# Reshaping a nanobody against a Bifidobacterium helix-turn-helix protein

A tryptophan, with its broad aromatic ring, marks this site on a helix-turn-helix domain-containing protein from Bifidobacterium. The binder is a 126-residue nanobody. All structures and binding effects described here are model predictions, not experimental findings.

Target: MLFNMNELVHAGVNTNMKQWLADQHISYRALARILRISSSSVCKKVNGSVSWQADELHTLNRQFGLSADFVLGFCDKAKVLQPV

Starting binder: QVQLQESGGGLVQAGGSLTLSCAVSGLTGVILSVGWFRQAPGKEREFVAAINTIRGDTYYTDSVKGRFTISRDNAKNTVFLQMNSLKPEDTAVYYCAAAELFSEERYYSESGYDYWGQGTQVTVSS

Modelled complex:
Amino acid sequence: MLFNMNELVHAGVNTNMKQWLADQHISYRALARILRISSSSVCKKVNGSVSWQADELHTLNRQFGLSADFVLGFCDKAKVLQPV
Amino acid sequence: QVQLQESGGGLVQAGGSLTLSCAVSGLTGVILSVGWFRQAPGKEREFVAAINTIRGDTYYTDSVKGRFTISRDNAKNTVFLQMNSLKPEDTAVYYCAAAELFSEERYYSESGYDYWGQGTQVTVSS
């Protein structure tokens, strides 16, 4: 199965995180401050060019409630909540 | 700079209700932690309630559980404190506080917050 690779190279990949940040109106600069990494690193990770680190996944979970599966693109649900 | 403005304070009879609002302006990033504190005359400022503005987790001091509800609006620029079944001992100046990160260890302490409002007076008459 062949896709138009030129379109994929020129357009960033839409990831769960890219869409979620847009929905929450959280800028890449704001996320960079939260994760303590550069805005350039956030951009690469959000576009799927660079992998998320384990400590970043922990921070996204603790601060935003996002599961690692959602951040890594294995499911569509932003978080799983249970009654306390 | 980030600024917090409380509103909704006033005089109310015991058993009554009030809704406090905390409007956040001057944002250059995200505010993940908003808390309410109160200070009665001659007393130290004490924790009332807090919220993680993205997760939605809420926290309350024991004396207000079941009577007060903290929440945020859909635009995330305003946090509310719904105060029901008010008692004279709830009389205080109520302060909104905020931080960029939520701290599970310090949400109940003044040191968990970087920004503070000027306060709004709540007076509950018997």

Numbering runs sequentially along each chain, without an antibody scheme. The starting binder's CDR loops meet the target's helical residues W20, R33, I34 and N61 through F64, along with loop residue G65. Each design modifies the running best, initially this starting binder.

## Design 1: L32D, I54T, R55Y

The binder's L32 (CDR1) lies against target I34, Q63 and F64. In CDR2, I54 touches target W20 and F64, while R55 hydrogen-bonds to the target's N61 backbone and rests along Q63, F64 and G65. The predicted effect of these replacements on binding is strongly detrimental. No reliable pose emerges. Charge in a nonpolar patch, reduced packing or the missing arginine could each contribute.

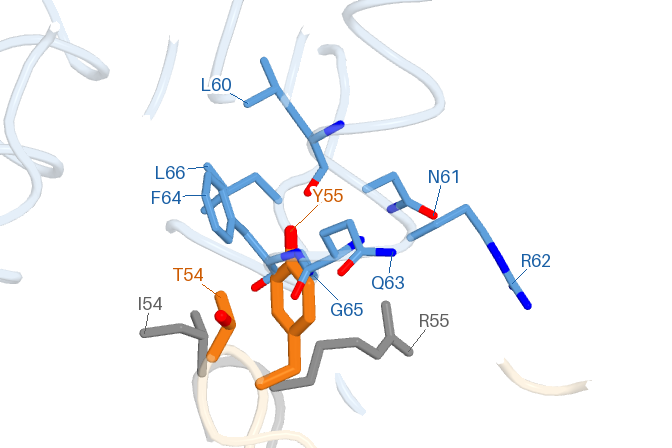
R55Y and I54T overlaid on the earlier pose near target L60–L66, with old side chains gray, new ones orange and target residues blue. Here and below, any dashes link polar atoms that lie close in one sampled model; the discussion ignores those that don't recur across predictions.

## Design 2: R55L

This replacement isolates the binder's arginine, which reaches the target's N61 backbone. Should the binder carry R55L, its predicted affinity will fall sharply. The binding position becomes uncertain. Leucine is shorter and has no side-chain hydrogen-bond donor, so it probably cannot anchor CDR2 in the same way.

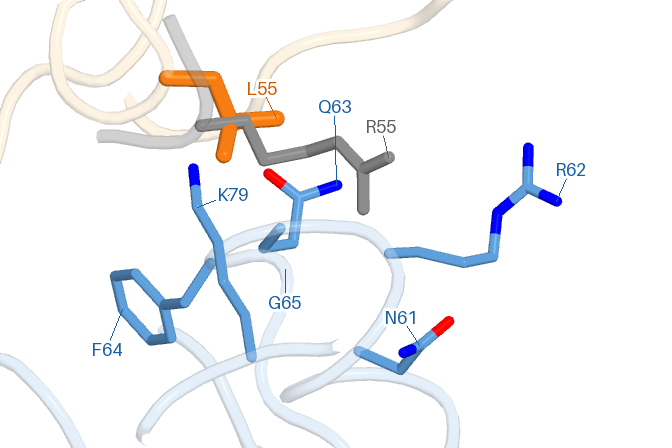
R55L beside target N61–G65 and K79.

## Design 3: F102N

The binder's F102, in CDR3, hydrogen-bonds through its backbone to target Q63. Introducing F102N greatly decreases predicted affinity. The complex has no dependable pose. Asparagine has the same backbone groups, so the bond alone does not explain this; the ring may support the loop's shape.

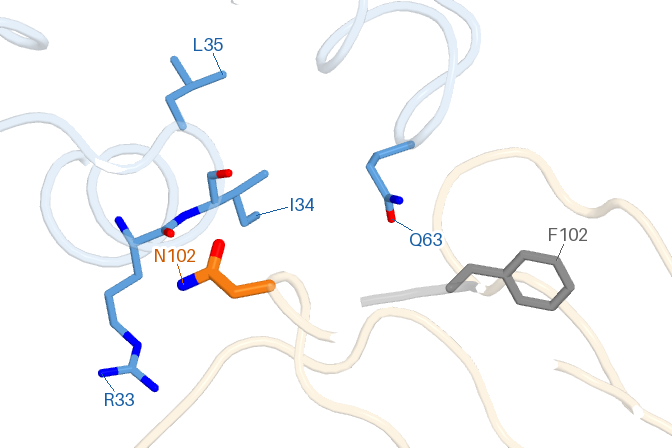
F102N overlaid on the earlier pose near target R33, I34, L35 and Q63.

## Design 4: F102S

Serine now takes the binder position whose backbone meets target Q63. Benchmarked against the running best, F102S ranks far lower for predicted binding. Its placement is again unresolved, suggesting that smaller polar side chains cannot supply phenylalanine's support.

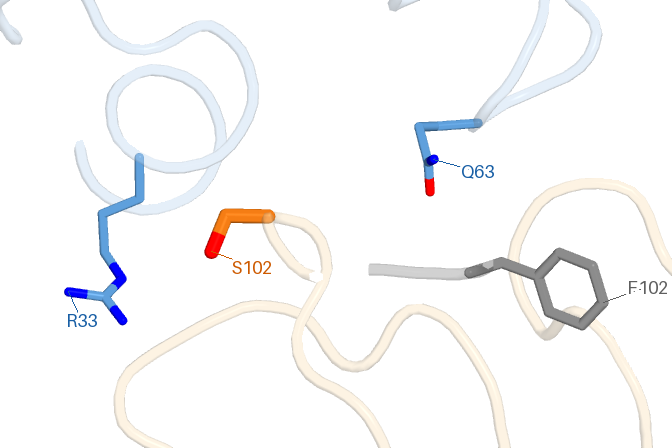
F102S overlaid on the earlier pose near target R33 and Q63.

## Design 5: N52H, S103D, E104K

The binder's N52 (CDR2) hydrogen-bonds to the target's Q63 backbone. In CDR3, S103 has no consistent contact and E104 forms a salt bridge with target R62. Predicted verdict for this variant: a severely impaired binder. It finds no convincing pose. Lysine would face a like charge on R62, although the three effects cannot be separated.

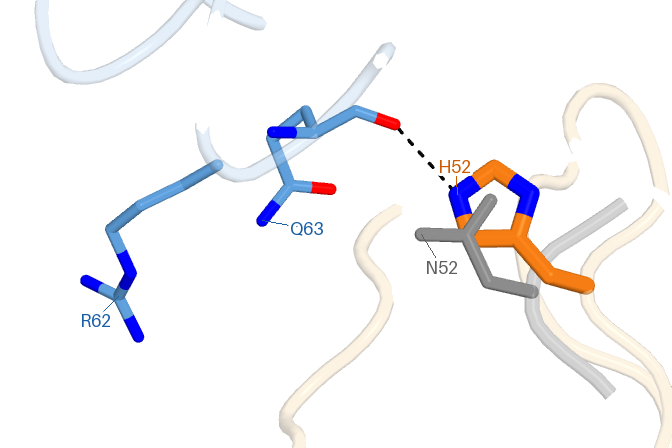
N52H beside target R62 and Q63.

## Design 6: G29F, L32I, A99S

In the binder's CDR1, G29 grazes target A30 and L32 touches I34, Q63 and F64. Binder A99 (CDR3) makes no lasting contact. The predicted effect of the three replacements is favorable, and this becomes the running best.

F29 now lies against target R33, I32 keeps Q63 and F64 but leaves I34, and S99 stays unengaged. Binder V30 shifts from target I34 to I26. An aromatic face suits arginine's flat, charged end, which may help, but no replacement is isolated.

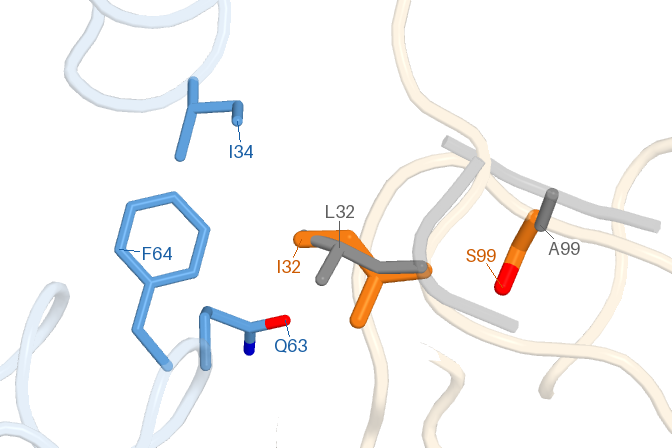
L32I and A99S, shown with target I34, Q63 and F64.

## Design 7: I54Y

The binder's I54 sits against target W20 and F64. With I54Y, affinity is expected to rise, and the replacement is carried forward.

Tyrosine keeps those partners and reaches target Q24 and I26. Binder V30 adds packing on target I34 and F64, and framework K76 gains a hydrogen bond to target Q24. The larger ring seems to cover this mostly nonpolar patch more fully.

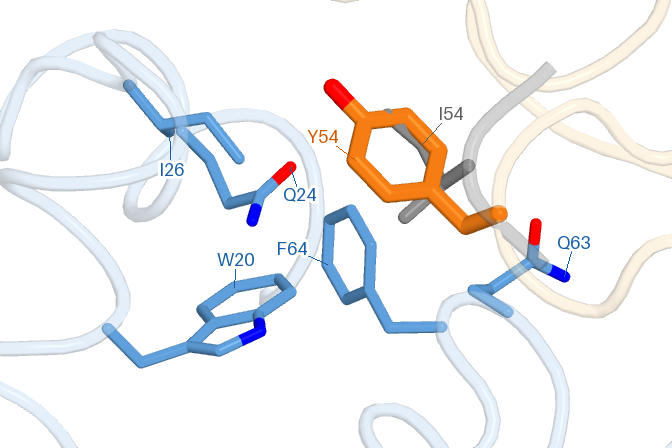
I54Y among target W20, Q24, I26, Q63 and F64.

## Design 8: N52L, D57Y, F102M

The binder's N52 and F102 both hydrogen-bond with target Q63, while D57 (CDR2) has no regular partner. Introducing these replacements lowers predicted affinity steeply. No trustworthy pose results. Leucine lacks asparagine's bonding amide and methionine lacks the ring, so several causes are plausible.

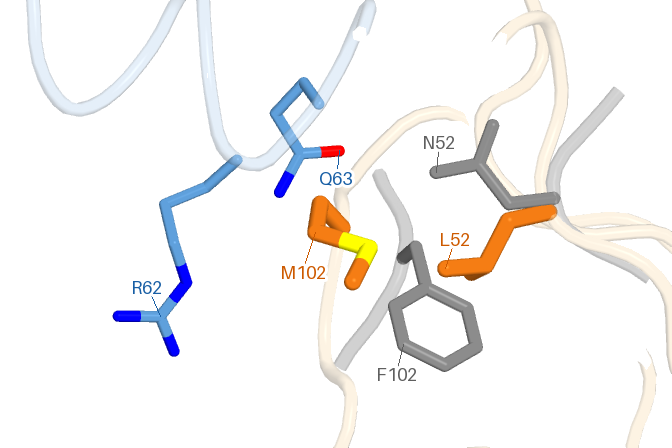
F102M and N52L overlaid on the earlier pose near target R62 and Q63.

## Design 9: E110T

The binder's E110, in CDR3, makes no sustained target contact. Against the running best, E110T ranks about equally for predicted binding and is not retained. Threonine is also unengaged, so this charge probably matters little to the interface.

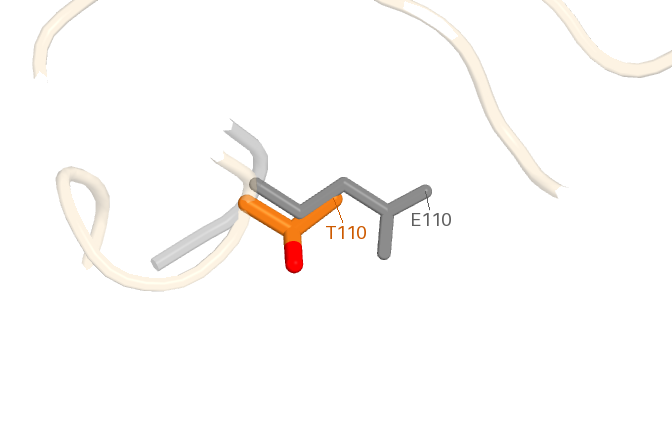
E110T, with no target residue close enough to draw.

## Design 10: S33Q, S103D, G112A

None of the binder's S33 (CDR1), S103 or G112 (both CDR3) steadily touches the target. Predicted verdict: an improved binder, and the new running best.

The new side chains make no steady contact either, and binder R55 now sits near the like charge of target R62. These contacts do not explain the gain, though altered loop shape might.

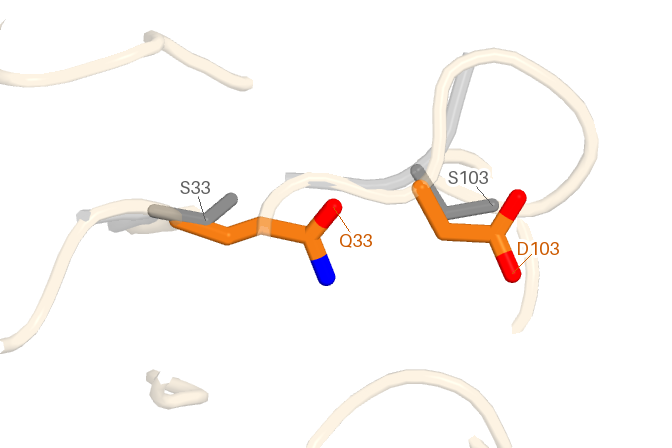
S33Q and S103D, with no target residue close enough to draw.

## Design 11: E100F

The binder's E100 (CDR3) rests on target R33 and I34 and forms a salt bridge with R33. The modelled effect of E100F on binding is highly detrimental.

Phenylalanine preserves the packing but loses the bridge, the likely cause. Binder Y54 gains a backbone hydrogen bond to target K79, but Y54 and K76 both release target Q24, and binder R55 stops packing on target R62.

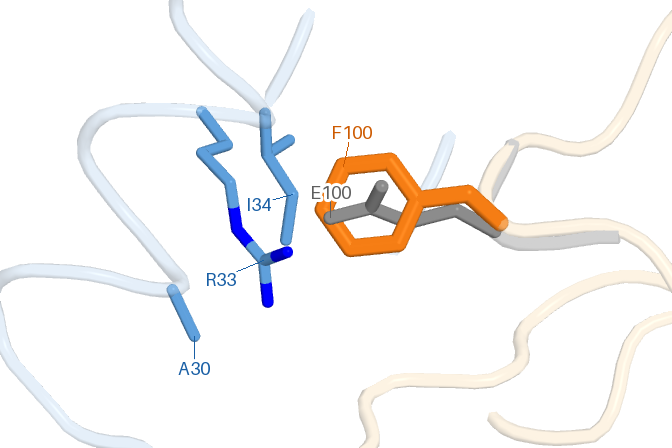
E100F beside target A30, R33 and I34.

## Design 12: T53Q, E100D, L101G

The binder's T53 (CDR2) has no stable contact, E100 pairs with target R33, and L101 (CDR3) leans on target I34 and Q63. Should the binder carry all three replacements, its computed affinity will fall.

D100 keeps the salt bridge and touches I34, though it no longer packs on R33. G101 only brushes leucine's former partners, and Q53 stays unengaged. Lost packing is a plausible shared cost.

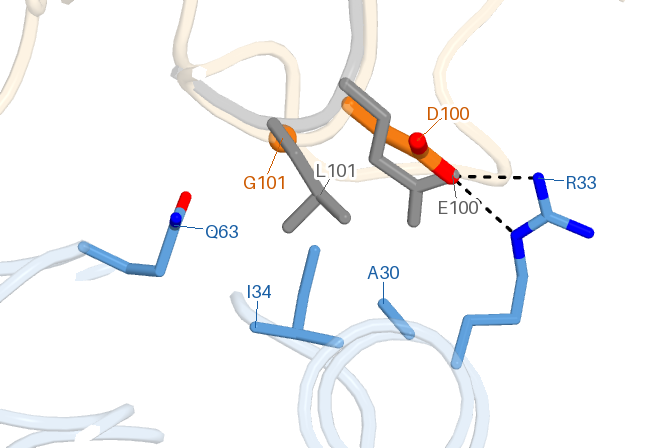
E100D and L101G near target A30, R33, I34 and Q63.

## Design 13: I32L, N52Q, R55L

The binder's I32 touches target Q63 and F64, N52 bonds to the Q63 backbone, and R55 spans target N61 through G65. Introducing these replacements markedly decreases predicted affinity.

L32 and Q52 preserve their predecessors' contacts, but L55 retains only F64. Binder Y54 also loses target I26, and binder K76 loses target Q24. Given design 2, removing the arginine is the likeliest cause, even though this relieves the like-charge approach to R62.

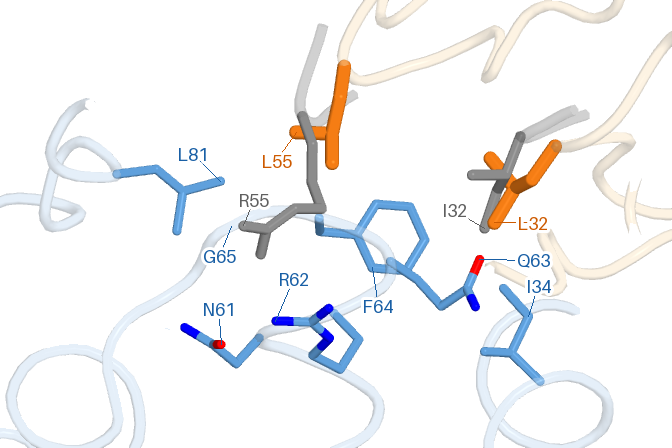
R55L and I32L near target I34, N61–G65 and L81.

## Design 14: E100Y

Tyrosine replaces the binder glutamate that pairs with target R33. Compared with the running best, E100Y ranks much lower for predicted binding. Its pose cannot be established. A neutral hydroxyl is apparently no substitute for the negative charge.

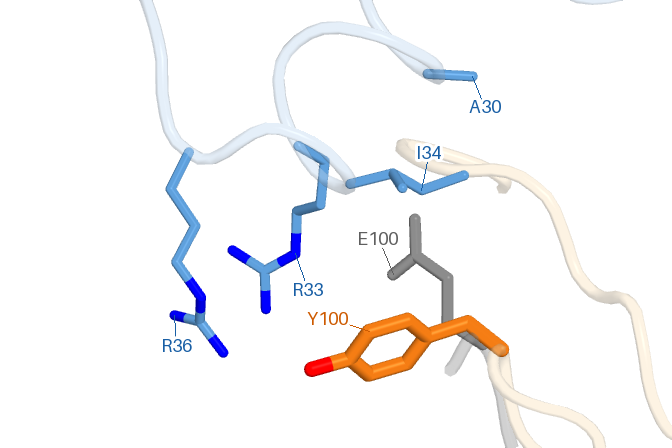
E100Y beside target A30, R33, I34 and R36.

## Design 15: I32Y, T53G, R55K

The binder's I32 meets target Q63 and F64, T53 lacks a steady partner, and R55 bonds to the target's N61 backbone. Predicted verdict: a badly impaired binder. No credible placement appears. Tyrosine may crowd the interface, glycine may loosen CDR2, and lysine keeps arginine's charge without its flat bonding group; their effects are not separated.

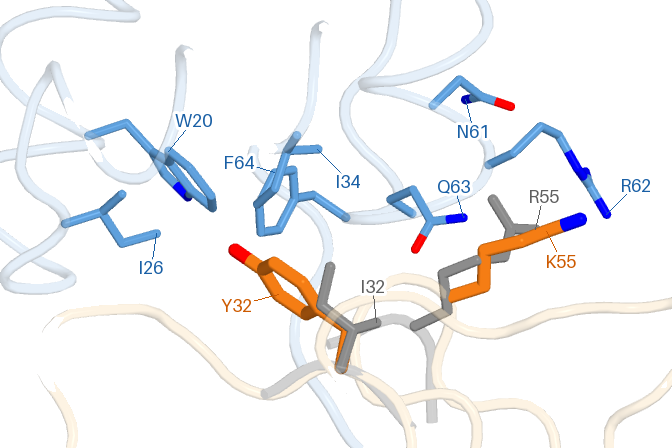
R55K and I32Y overlaid on the earlier pose near target W20, I26, I34 and N61–F64.

## Design 16: Y54V

The binder's Y54 covers target W20, Q24, I26 and F64. The predicted effect of Y54V on binding is strongly detrimental.

Valine reaches only W20 and F64. Binder K76 loses its bond to target Q24, and binder R55 no longer packs on target R62. Together with design 7, this suggests that the patch rewards a large ring over a compact branched side chain.

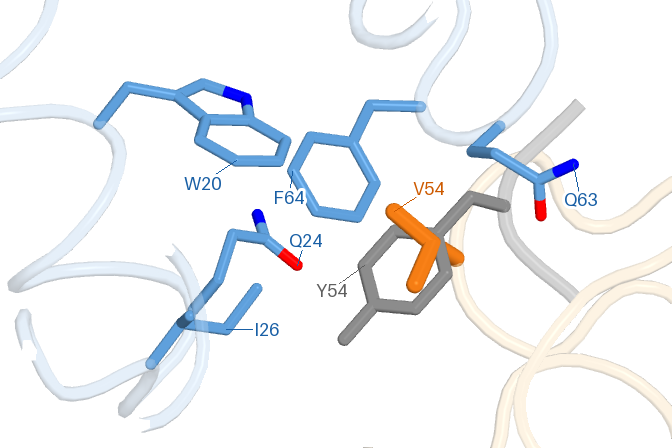
Y54V among target W20, Q24, I26, Q63 and F64.

## What this target wants from a binder

Design 10 is the overall best, carrying G29F, L32I, S33Q, I54Y, A99S, S103D and G112A. Its interface is confidently modelled, and its predicted binding is far better than the starting binder's.

Final binder: QVQLQESGGGLVQAGGSLTLSCAVSGLTFVIIQVGWFRQAPGKEREFVAAINTYRGDTYYTDSVKGRFTISRDNAKNTVFLQMNSLKPEDTAVYYCAASELFDEERYYSESAYDYWGQGTQVTVSS

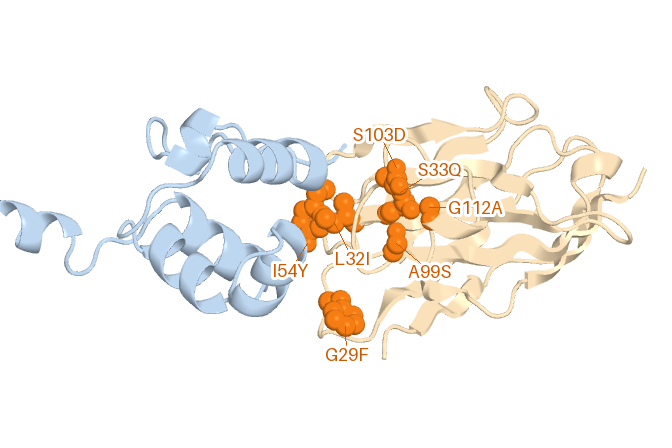
The final complex, with the target pale blue, the binder pale orange and side chains that differ from the start as orange spheres.

The predictions favor tyrosine at binder position 54, across target W20, Q24, I26 and F64, with binder K76 bonding to Q24. They also favor arginine at 55 to reach the target's N61 backbone, an acidic side chain at 100 facing target R33, and phenylalanine at 102.

Support is less direct for the binder's aromatic F29 against target R33, its aliphatic V30, I32 and L101 around target I34, Q63 and F64, its N52 amide at the Q63 backbone, and its acidic E104 opposite target R62. None of these is tested alone.

The predictions argue against valine at binder position 54, leucine at 55, aromatic rings at 100 and small polar residues at 102. More tentatively, they discourage charge at 32, glycine at 101 and a positive residue at 104.